# A minibinder on the helical face of a diguanylate cyclase

The surface covered by this binder belongs to a diguanylate cyclase from an Actinomycetota bacterium. It is formed mainly by helices, with loops and strands along its edge. The binder is a helical protein of 71 residues.

Target sequence: MSQMDGIFSHDGVKDVLTHCASPPFFYQSLNREIALSERKGHIFSLIRIVLNMSSDYEVKIIEFSHVLRNLTRDEDLVARLGELEFTILLRGEEREAATFRKRIALHYENEIIRGISQVTVVPGEGALEILNRLDAEDLLSLS

Starting binder: LIEFFEEFEANPSAVRELREYYNELRESGYSSNVELTRELGKFIKDYFGDEISEEDAELIGHWMVHVLRSQ

Co-folded model of the target and the binder:
Amino acid sequence: MSQMDGIFSHDGVKDVLTHCASPPFFYQSLNREIALSERKGHIFSLIRIVLNMSSDYEVKIIEFSHVLRNLTRDEDLVARLGELEFTILLRGEEREAATFRKRIALHYENEIIRGISQVTVVPGEGALEILNRLDAEDLLSLS
Amino acid sequence: LIEFFEEFEANPSAVRELREYYNELRESGYSSNVELTRELGKFIKDYFGDEISEEDAELIGHWMVHVLRSQ
Repeated sequence: MSQMDGIFSHDGVKDVLTHCASPPFFYQSLNREIALSERKGHIFSLIRIVLNMSSDYEVKIIEFSHVLRNLTRDEDLVARLGELEFTILLRGEEREAATFRKRIALHYENEIIRGISQVTVVPGEGALEILNRLDAEDLLSLS
Repeated sequence: LIEFFEEFEANPSAVRELREYYNELRESGYSSNVELTRELGKFIKDYFGDEISEEDAELIGHWMVHVLRSQ
């Protein structure tokens, strides 16, 4: 089942541990959202959330994934791209992404979240360009 | 795109070689996700050749950086 030592399993659509969108599905969805953005002018944002490592981190990431899915809508997408990190594809601009970030902060008053970064699509950006911008953004702590 | 993710994941030898290459890059001073993504994307592009677009190869590279950096 696992093809990479230390890599979490997925079924092509969902991450087995958290049932968030799998990485392949996330990247395919991002390409589609960029195409929609270019055709229709719709704005979307990416939010990257990194959690702190802990001895019970699998329990924590499962619990966190439930919160993220409850805070997002059907048109939004939550994916786990790394062991302790989630990326959200959120339909909305900077203000909607900031509101989402505040909602997360209300659920987590301390220490599980190492940091959050976000970017909003710029017209003409491809998937790698926006992902690289997201990776370059500083992770901001909630505290 | 999904089919390339799945095909690459199914080849343990290729995954091991990518991990070794990632480690070599880190030891040689590559530190940013952007730099690492570019180099791992080239690895993926070489692996699939003309079957994969450069853009798709780089997305797999991006994912691999996030996977490998977390280990």

On the target, P23, P24, Y27, L128 and L131 make a largely nonpolar stretch. I7 and H10 lie in a loop near the start of the chain, while R48, E85 and D135 form a charged patch. The binder meets this surface with helices 1, 3 and 4.

All structures and binding outcomes here come from computation, not experiment. Each trial makes one or two replacements in the binder and is compared with the parent, the best design up to that point.

## Around the target's Y27

Trial 1 combines F5L and D56Y. The binder's F5, in helix 1, rests against the target's P24 and Y27, while D56, in helix 4, only grazes the target's N31. Predicted binding is greatly weakened relative to the parent. The variant cannot be placed reliably on the target, so its contacts are unknown and neither replacement can be singled out.

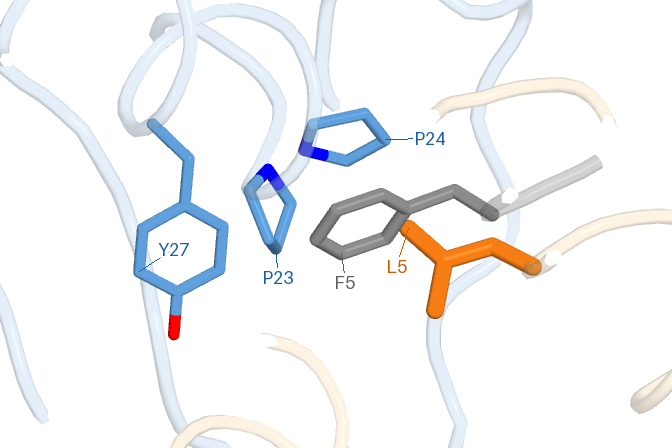
F5L beside the target's P23, P24 and Y27, with the old side chain in gray, the new one in orange and target residues in blue. Dashes in these pictures mark polar contacts in a single prediction; the text follows the consensus of the predictions, so the two can differ.

Trial 2 makes H62L and V67S in helix 4. H62 hydrogen-bonds to the target's Y27 and D135 and lies against Y27 and L131, and V67 touches the target's I7. Modelled binding deteriorates sharply. Leucine meets L128 and L131 but cannot make the hydrogen bonds, while serine still reaches I7. The binder's R69 gains salt bridges to E85 and D135, though close to the like-charged R48. Losing the histidine's links is a plausible cost, but the serine may contribute too.

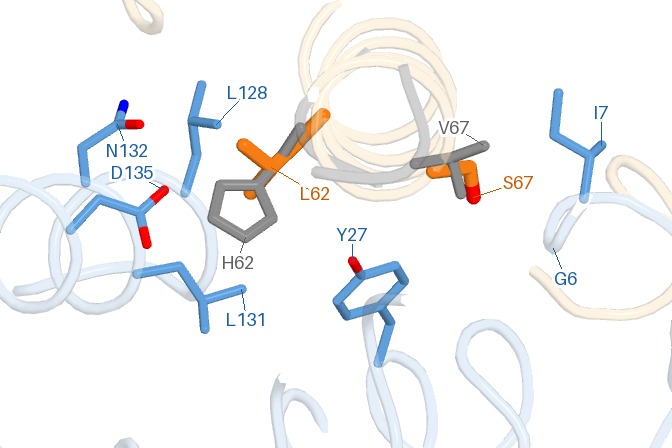
H62L and V67S with the target's I7, Y27, L128, L131 and D135.

Trial 3 pairs L1F, at the binder's N-terminus, with N33Y in helix 3. L1 touches the target's Y27, and N33 its D135. Relative to the parent, the pair is predicted to strongly disfavor complex formation. Phenylalanine keeps Y27 and adds P24, but tyrosine scarcely reaches D135, and the binder's R69 again approaches R48. The rings may fit these edges poorly, although the contacts do not explain so large a loss.

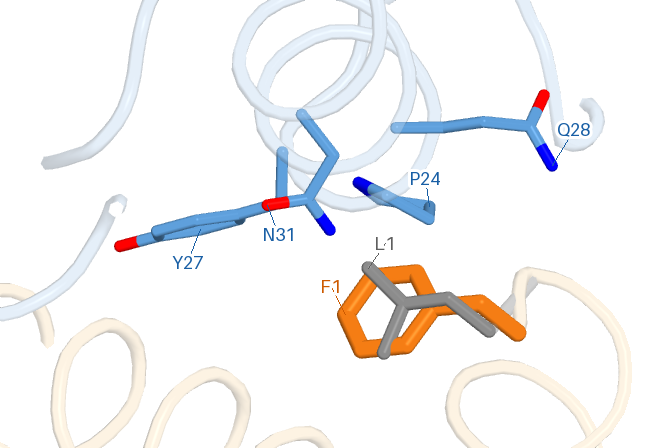
L1F with the target's P24, Y27, Q28 and N31.

Trial 4 makes F5V alone, removing the ring that covers the target's P24 and Y27. The prediction is much weaker binding than the parent's, and no dependable arrangement of the complex emerges. Valine is short and branches next to the backbone, so it probably reaches this surface poorly and may also unsettle helix 1.

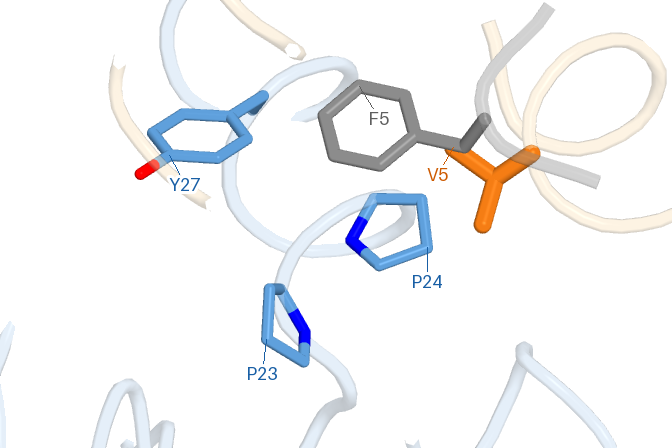
F5V with the target's P23, P24 and Y27.

## The charged patch and its surroundings

Trial 5 brings together N33R and S70Y. N33 touches the target's D135, and S70, at the end of helix 4, brushes its E83. Computed binding falls steeply. Arginine forms a salt bridge with D135 but also sits near the target's positive R48. Tyrosine only skims R48, E83, E85 and R114, and the binder's H66 loses its packing against E85. The new charge pair may not repay the disturbance around it.

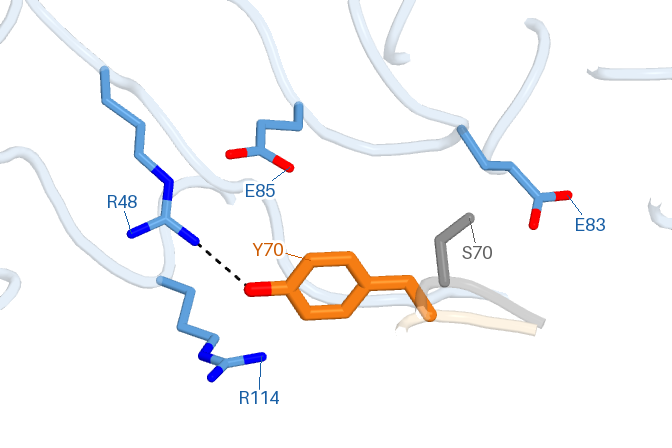
S70Y with the target's R48, E83, E85 and R114.

Trial 6 makes H66R in helix 4, where histidine hydrogen-bonds to the target's E85 and D135 and leans on E85. The replacement is predicted to favor complex formation, and the variant becomes the parent. Arginine forms salt bridges with both acids and lies along L81, G82 and E85. It too is close to R48, but from this position its long chain and broad, positive tip apparently gain more than the repulsion costs.

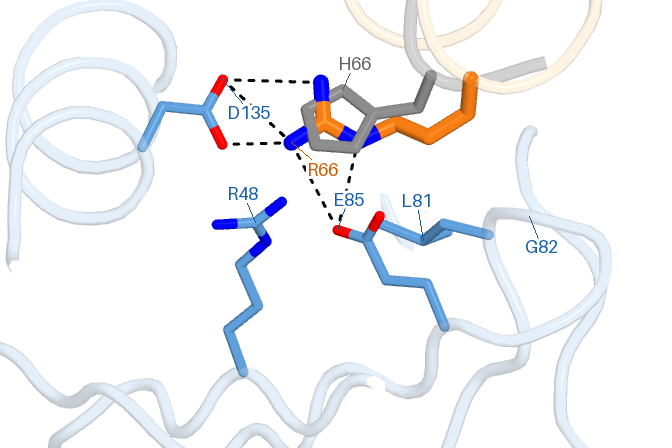
H66R with the target's R48, L81, G82, E85 and D135.

Trial 7 combines V34P and W63Q. V34, in helix 3, touches the target's N132. W63, in helix 4, spreads across the target's F8, H10, P23 and Y27, with hydrogen bonds to the L81 backbone and, through its own backbone, to Y27. Binding is predicted to weaken relative to the parent. Glutamine preserves these bonds and adds a side-chain bond to Y27, but gives up F8 and H10. Proline touches N132 and D135. Either reduced nonpolar coverage or a proline-strained helix could be responsible.

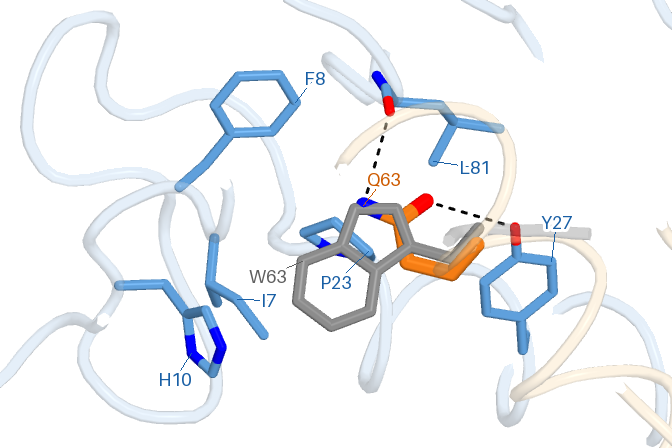
W63Q with the target's I7, F8, H10, P23, Y27 and L81.

## The flanks of helices 1 and 4

Trial 8 makes I2M and E58M. I2, in helix 1, sits against the target's P24 and Q28, and E58, in helix 4, against its L128. Modelled binding improves, and both replacements pass into the parent. M2 extends its reach to F25, while M58 keeps the L128 contact. An uncharged, flexible chain should suit that leucine better than a carboxylate does, but this trial cannot divide the credit.

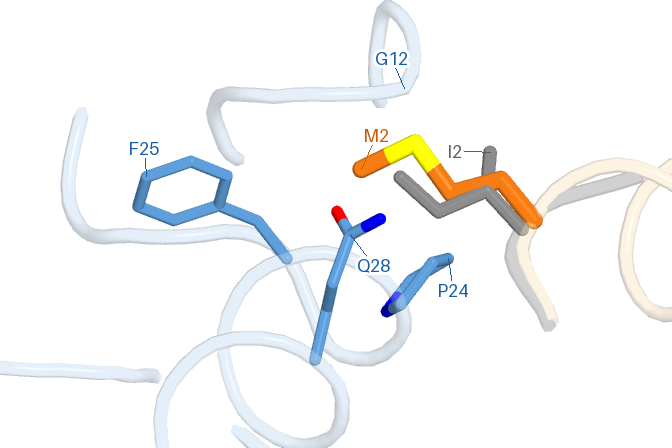
I2M with the target's G12, P24, F25 and Q28.

Trial 9 shortens side chains with E9D and V67A. The binder's E9 hydrogen-bonds to the target's H10, and V67 touches its I7. The pair is expected to disfavor complex formation. Aspartate leaves H10 and bonds instead to the target's S2 and the backbone of Q3. Alanine still meets I7, and the binder's M2 loses F25. A chain terminus, often mobile, may be a poorer partner than H10, or alanine may cover I7 less well.

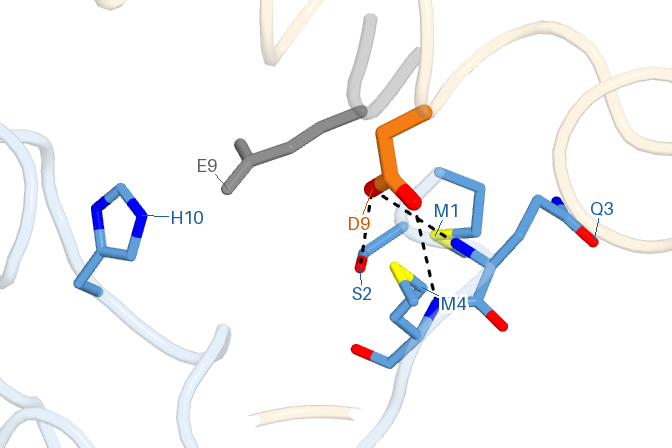
E9D with the target's S2, Q3, M4 and H10.

Trial 10 restores starting residues through M58E and R66H. M58 touches the target's L128, while R66 bridges E85 and D135 and lines L81 and G82. The computed result is weaker binding than the parent's. Glutamate retains L128, and histidine returns to hydrogen bonding with the acids, without the L81 and G82 contacts. This agrees with the preference for arginine in trial 6 and leaves the share of position 58 unresolved.

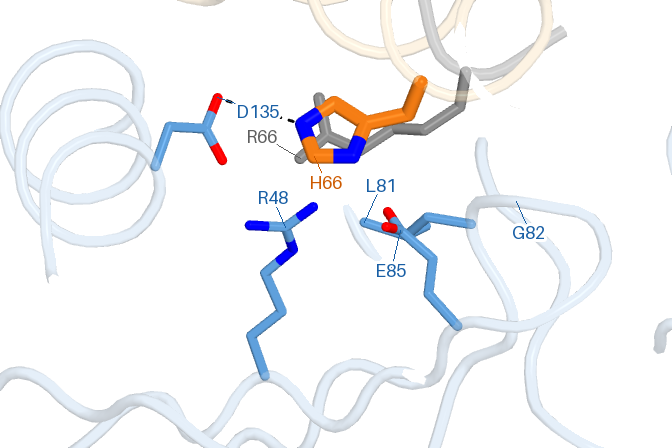
R66H with the target's R48, L81, G82, E85 and D135.

Trial 11 makes E6M at a helix 1 position with no lasting contact to the target. Predicted binding remains comparable, and the parent is retained. Methionine reaches the target's H10, and the binder's L1, M2 and E9 pick up contacts with Q28, G12 and H10, respectively. These additions at the rim probably bury too little surface to matter.

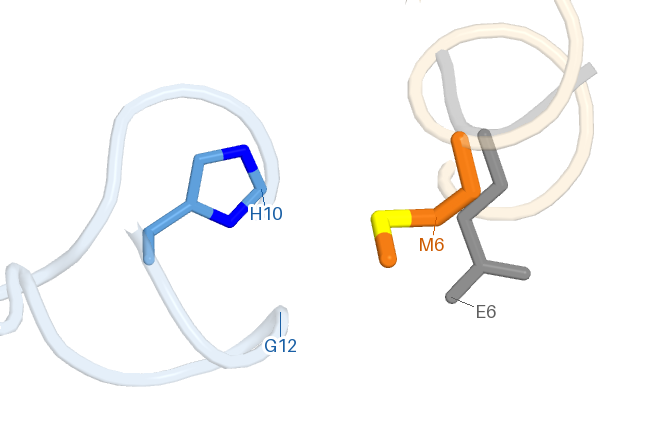
E6M with the target's H10 and G12.

Trial 12 pairs F5K with V15Q. F5 covers the target's P24 and Y27, and V15, in helix 2, touches its M4. In the model, complex formation seems essentially unaffected, so the parent stays. Lysine keeps P24 and trades Y27 for H10, glutamine still meets M4, and the binder's E9 loses its hydrogen bond to H10. Lysine's long hydrocarbon stem may stand in for the ring as valine cannot, although V15Q could be compensating. A ring at position 5 is thus not indispensable.

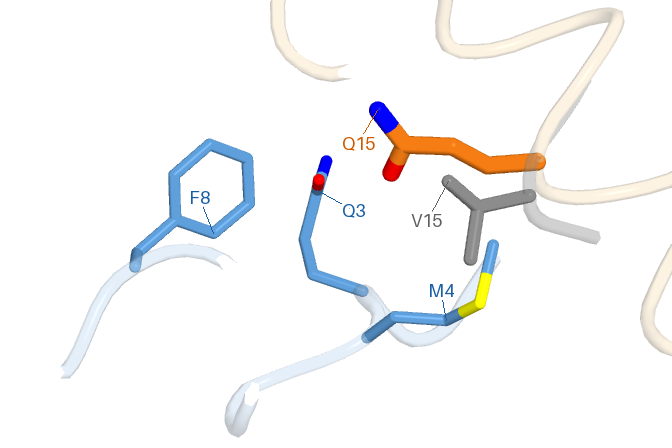
V15Q with the target's Q3, M4 and F8.

## The middle of helix 4 and its neighbors

Trial 13 combines W63I and S70H. W63 lies across the target's F8, P23 and Y27, with a backbone hydrogen bond to Y27, while S70 makes glancing contact with E83. Predicted binding is far weaker than the parent's. Isoleucine touches the same residues plus P24, and histidine settles against E83. However, the backbone bond disappears, as do the binder's links from F5 to Y27 and from E9 to H10. A branched side chain may seat the helices differently from a flat ring, though S70H could share the blame.

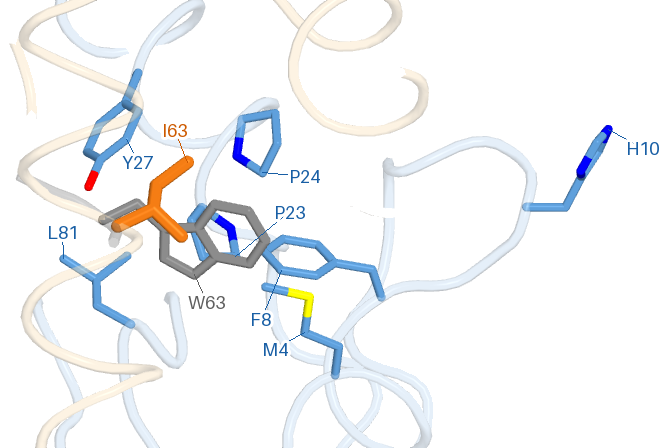
W63I with the target's F8, H10, P23, P24 and Y27.

Trial 14 makes W63D alone, again removing the ring that spans the target's F8, P23 and Y27. Computed binding deteriorates. Of those partners, aspartate keeps only Y27, and without the backbone bond. The binder's N33 also loses D135, and R66 loses G82, despite gains elsewhere such as a hydrogen bond from D56 to N31. Taken with the glutamine and isoleucine variants, this suggests that the site favors tryptophan's broad shape.

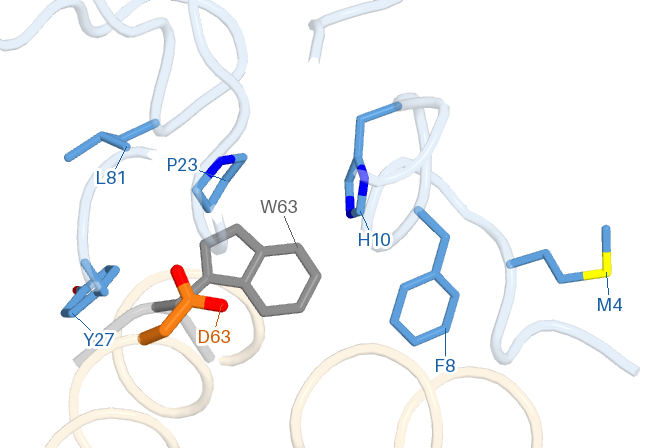
W63D with the target's F8, H10, P23, Y27 and L81.

Trial 15 makes F5W and H62G. Both old residues touch the target's Y27. F5 also covers P24, while H62 touches L131 and hydrogen-bonds to Y27 and D135. The pair is predicted to disfavor complex formation heavily, and the binder's position on the target becomes uncertain. Glycine removes a side chain and tends to loosen helices, while tryptophan may be too wide for position 5, but no reliable contacts are available to test either idea.

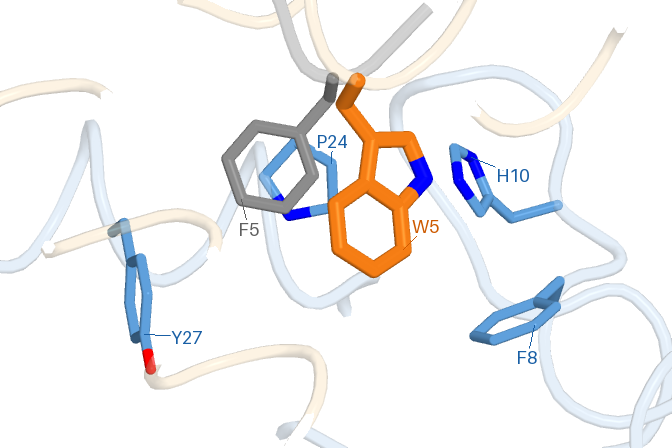
F5W with the target's F8, H10, P24 and Y27.

Trial 16 makes R66K, conserving the charge of a residue that pairs with the target's E85 and D135 and rests along L81 and G82. Modelled binding is weakened relative to the parent. Lysine keeps the salt bridges, the L81 contact and the proximity to R48, but no longer touches G82. Charge alone therefore seems insufficient, and arginine's flat guanidinium group probably spans the patch better than a compact amino group.

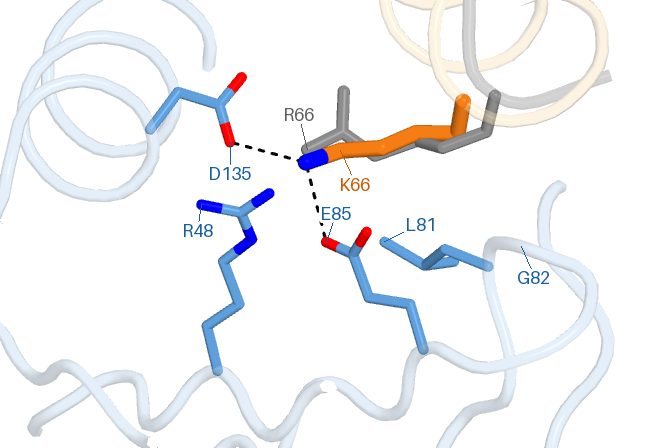
R66K with the target's R48, L81, G82, E85 and D135.

## Helices 1 and 3

Trial 17 pairs M2I with F4A in helix 1. M2 touches the target's P24, F25 and Q28, whereas F4 has no persistent partner on the target. Predicted binding improves, and this variant becomes the parent. Isoleucine gives up F25, and alanine makes no steady contact. The binder's L1 gains P24 and Q28 and W63 gains H10, while H62 loses its bond to D135. Alanine may let helix 1 settle differently, but the effect cannot be separated from the return of isoleucine.

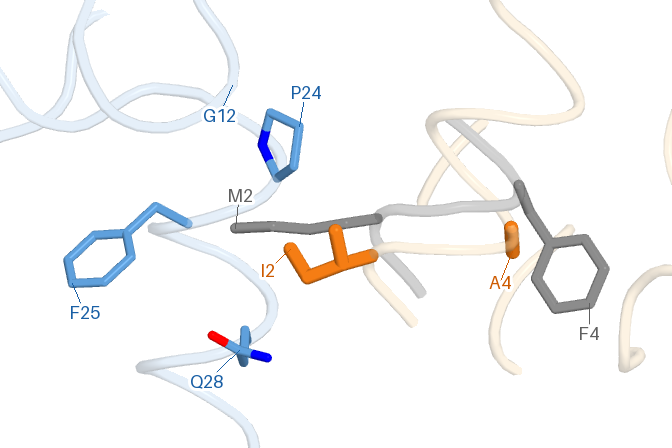
M2I and F4A with the target's G12, P24, F25 and Q28.

Trial 18 combines F5W and V34N. F5 lies against the target's P24 and Y27, and V34 against its N132. Relative to the parent, the pair is expected to make complex formation much less favorable. Asparagine keeps N132 and hydrogen-bonds to its backbone, but tryptophan abandons P24 and Y27 for the target's M4. The binder's L1 loses Q28, and E9 loses the target's F8 and H10. A larger ring displacing helix 1 would fit trial 15 as well, although neither trial tests F5W alone.

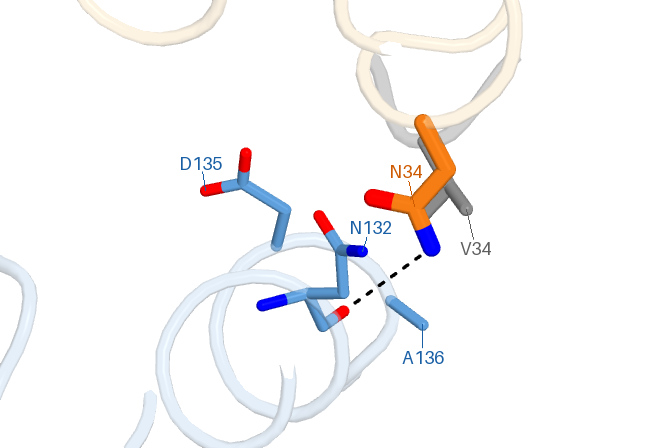
V34N with the target's N132, D135 and A136.

## The interface as a whole

The best design comes from trial 17 and differs from the start by F4A, E58M and H66R. Its predicted binding is far better than that of the starting binder, and its interface is modelled with confidence.

Final binder: LIEAFEEFEANPSAVRELREYYNELRESGYSSNVELTRELGKFIKDYFGDEISEEDAMLIGHWMVRVLRSQ

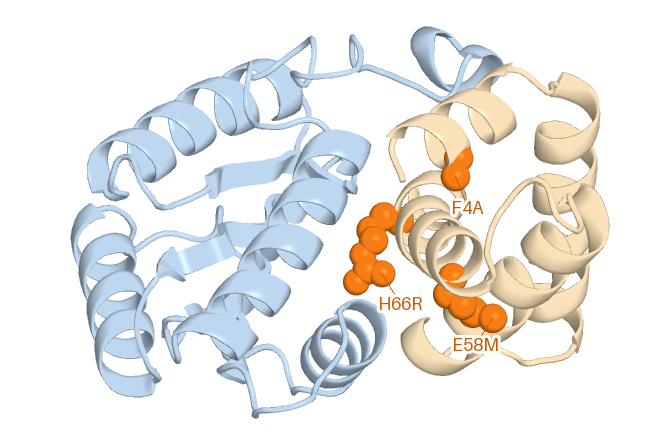
The whole final complex, with the target in pale blue, the binder in pale orange and the side chains that differ from the start as orange spheres.

The predictions favor a binder that surrounds the target's Y27 with L1, F5, L59, H62 and W63. Position 63 does best with tryptophan, which also covers the target's F8, H10 and P23. Position 62 appears suited to histidine, which both packs and hydrogen-bonds, although it is never varied alone. Position 5 seems to need the reach to cover P24 without excess width: phenylalanine serves, and lysine is tolerated alongside V15Q.

At the charged patch, the clearest preference is arginine at position 66, over both histidine and lysine, bridging the target's E85 and D135. Around the edges, the favored design has isoleucine at 2, alanine at 4, glutamate at 9 toward H10, methionine at 58 against L128 and valine at 67 against I7. The evidence for these comes only from paired replacements.

The predictions argue against valine at 5 and aspartate at 63 and, less directly, against leucine or tryptophan at 5, other substitutes at 62 and 63, and bulky residues at 33 and 70. Extra rim contacts or salt bridges are not enough in themselves. The favored design keeps Y27 enclosed while its arginine fits closely across the acidic pair.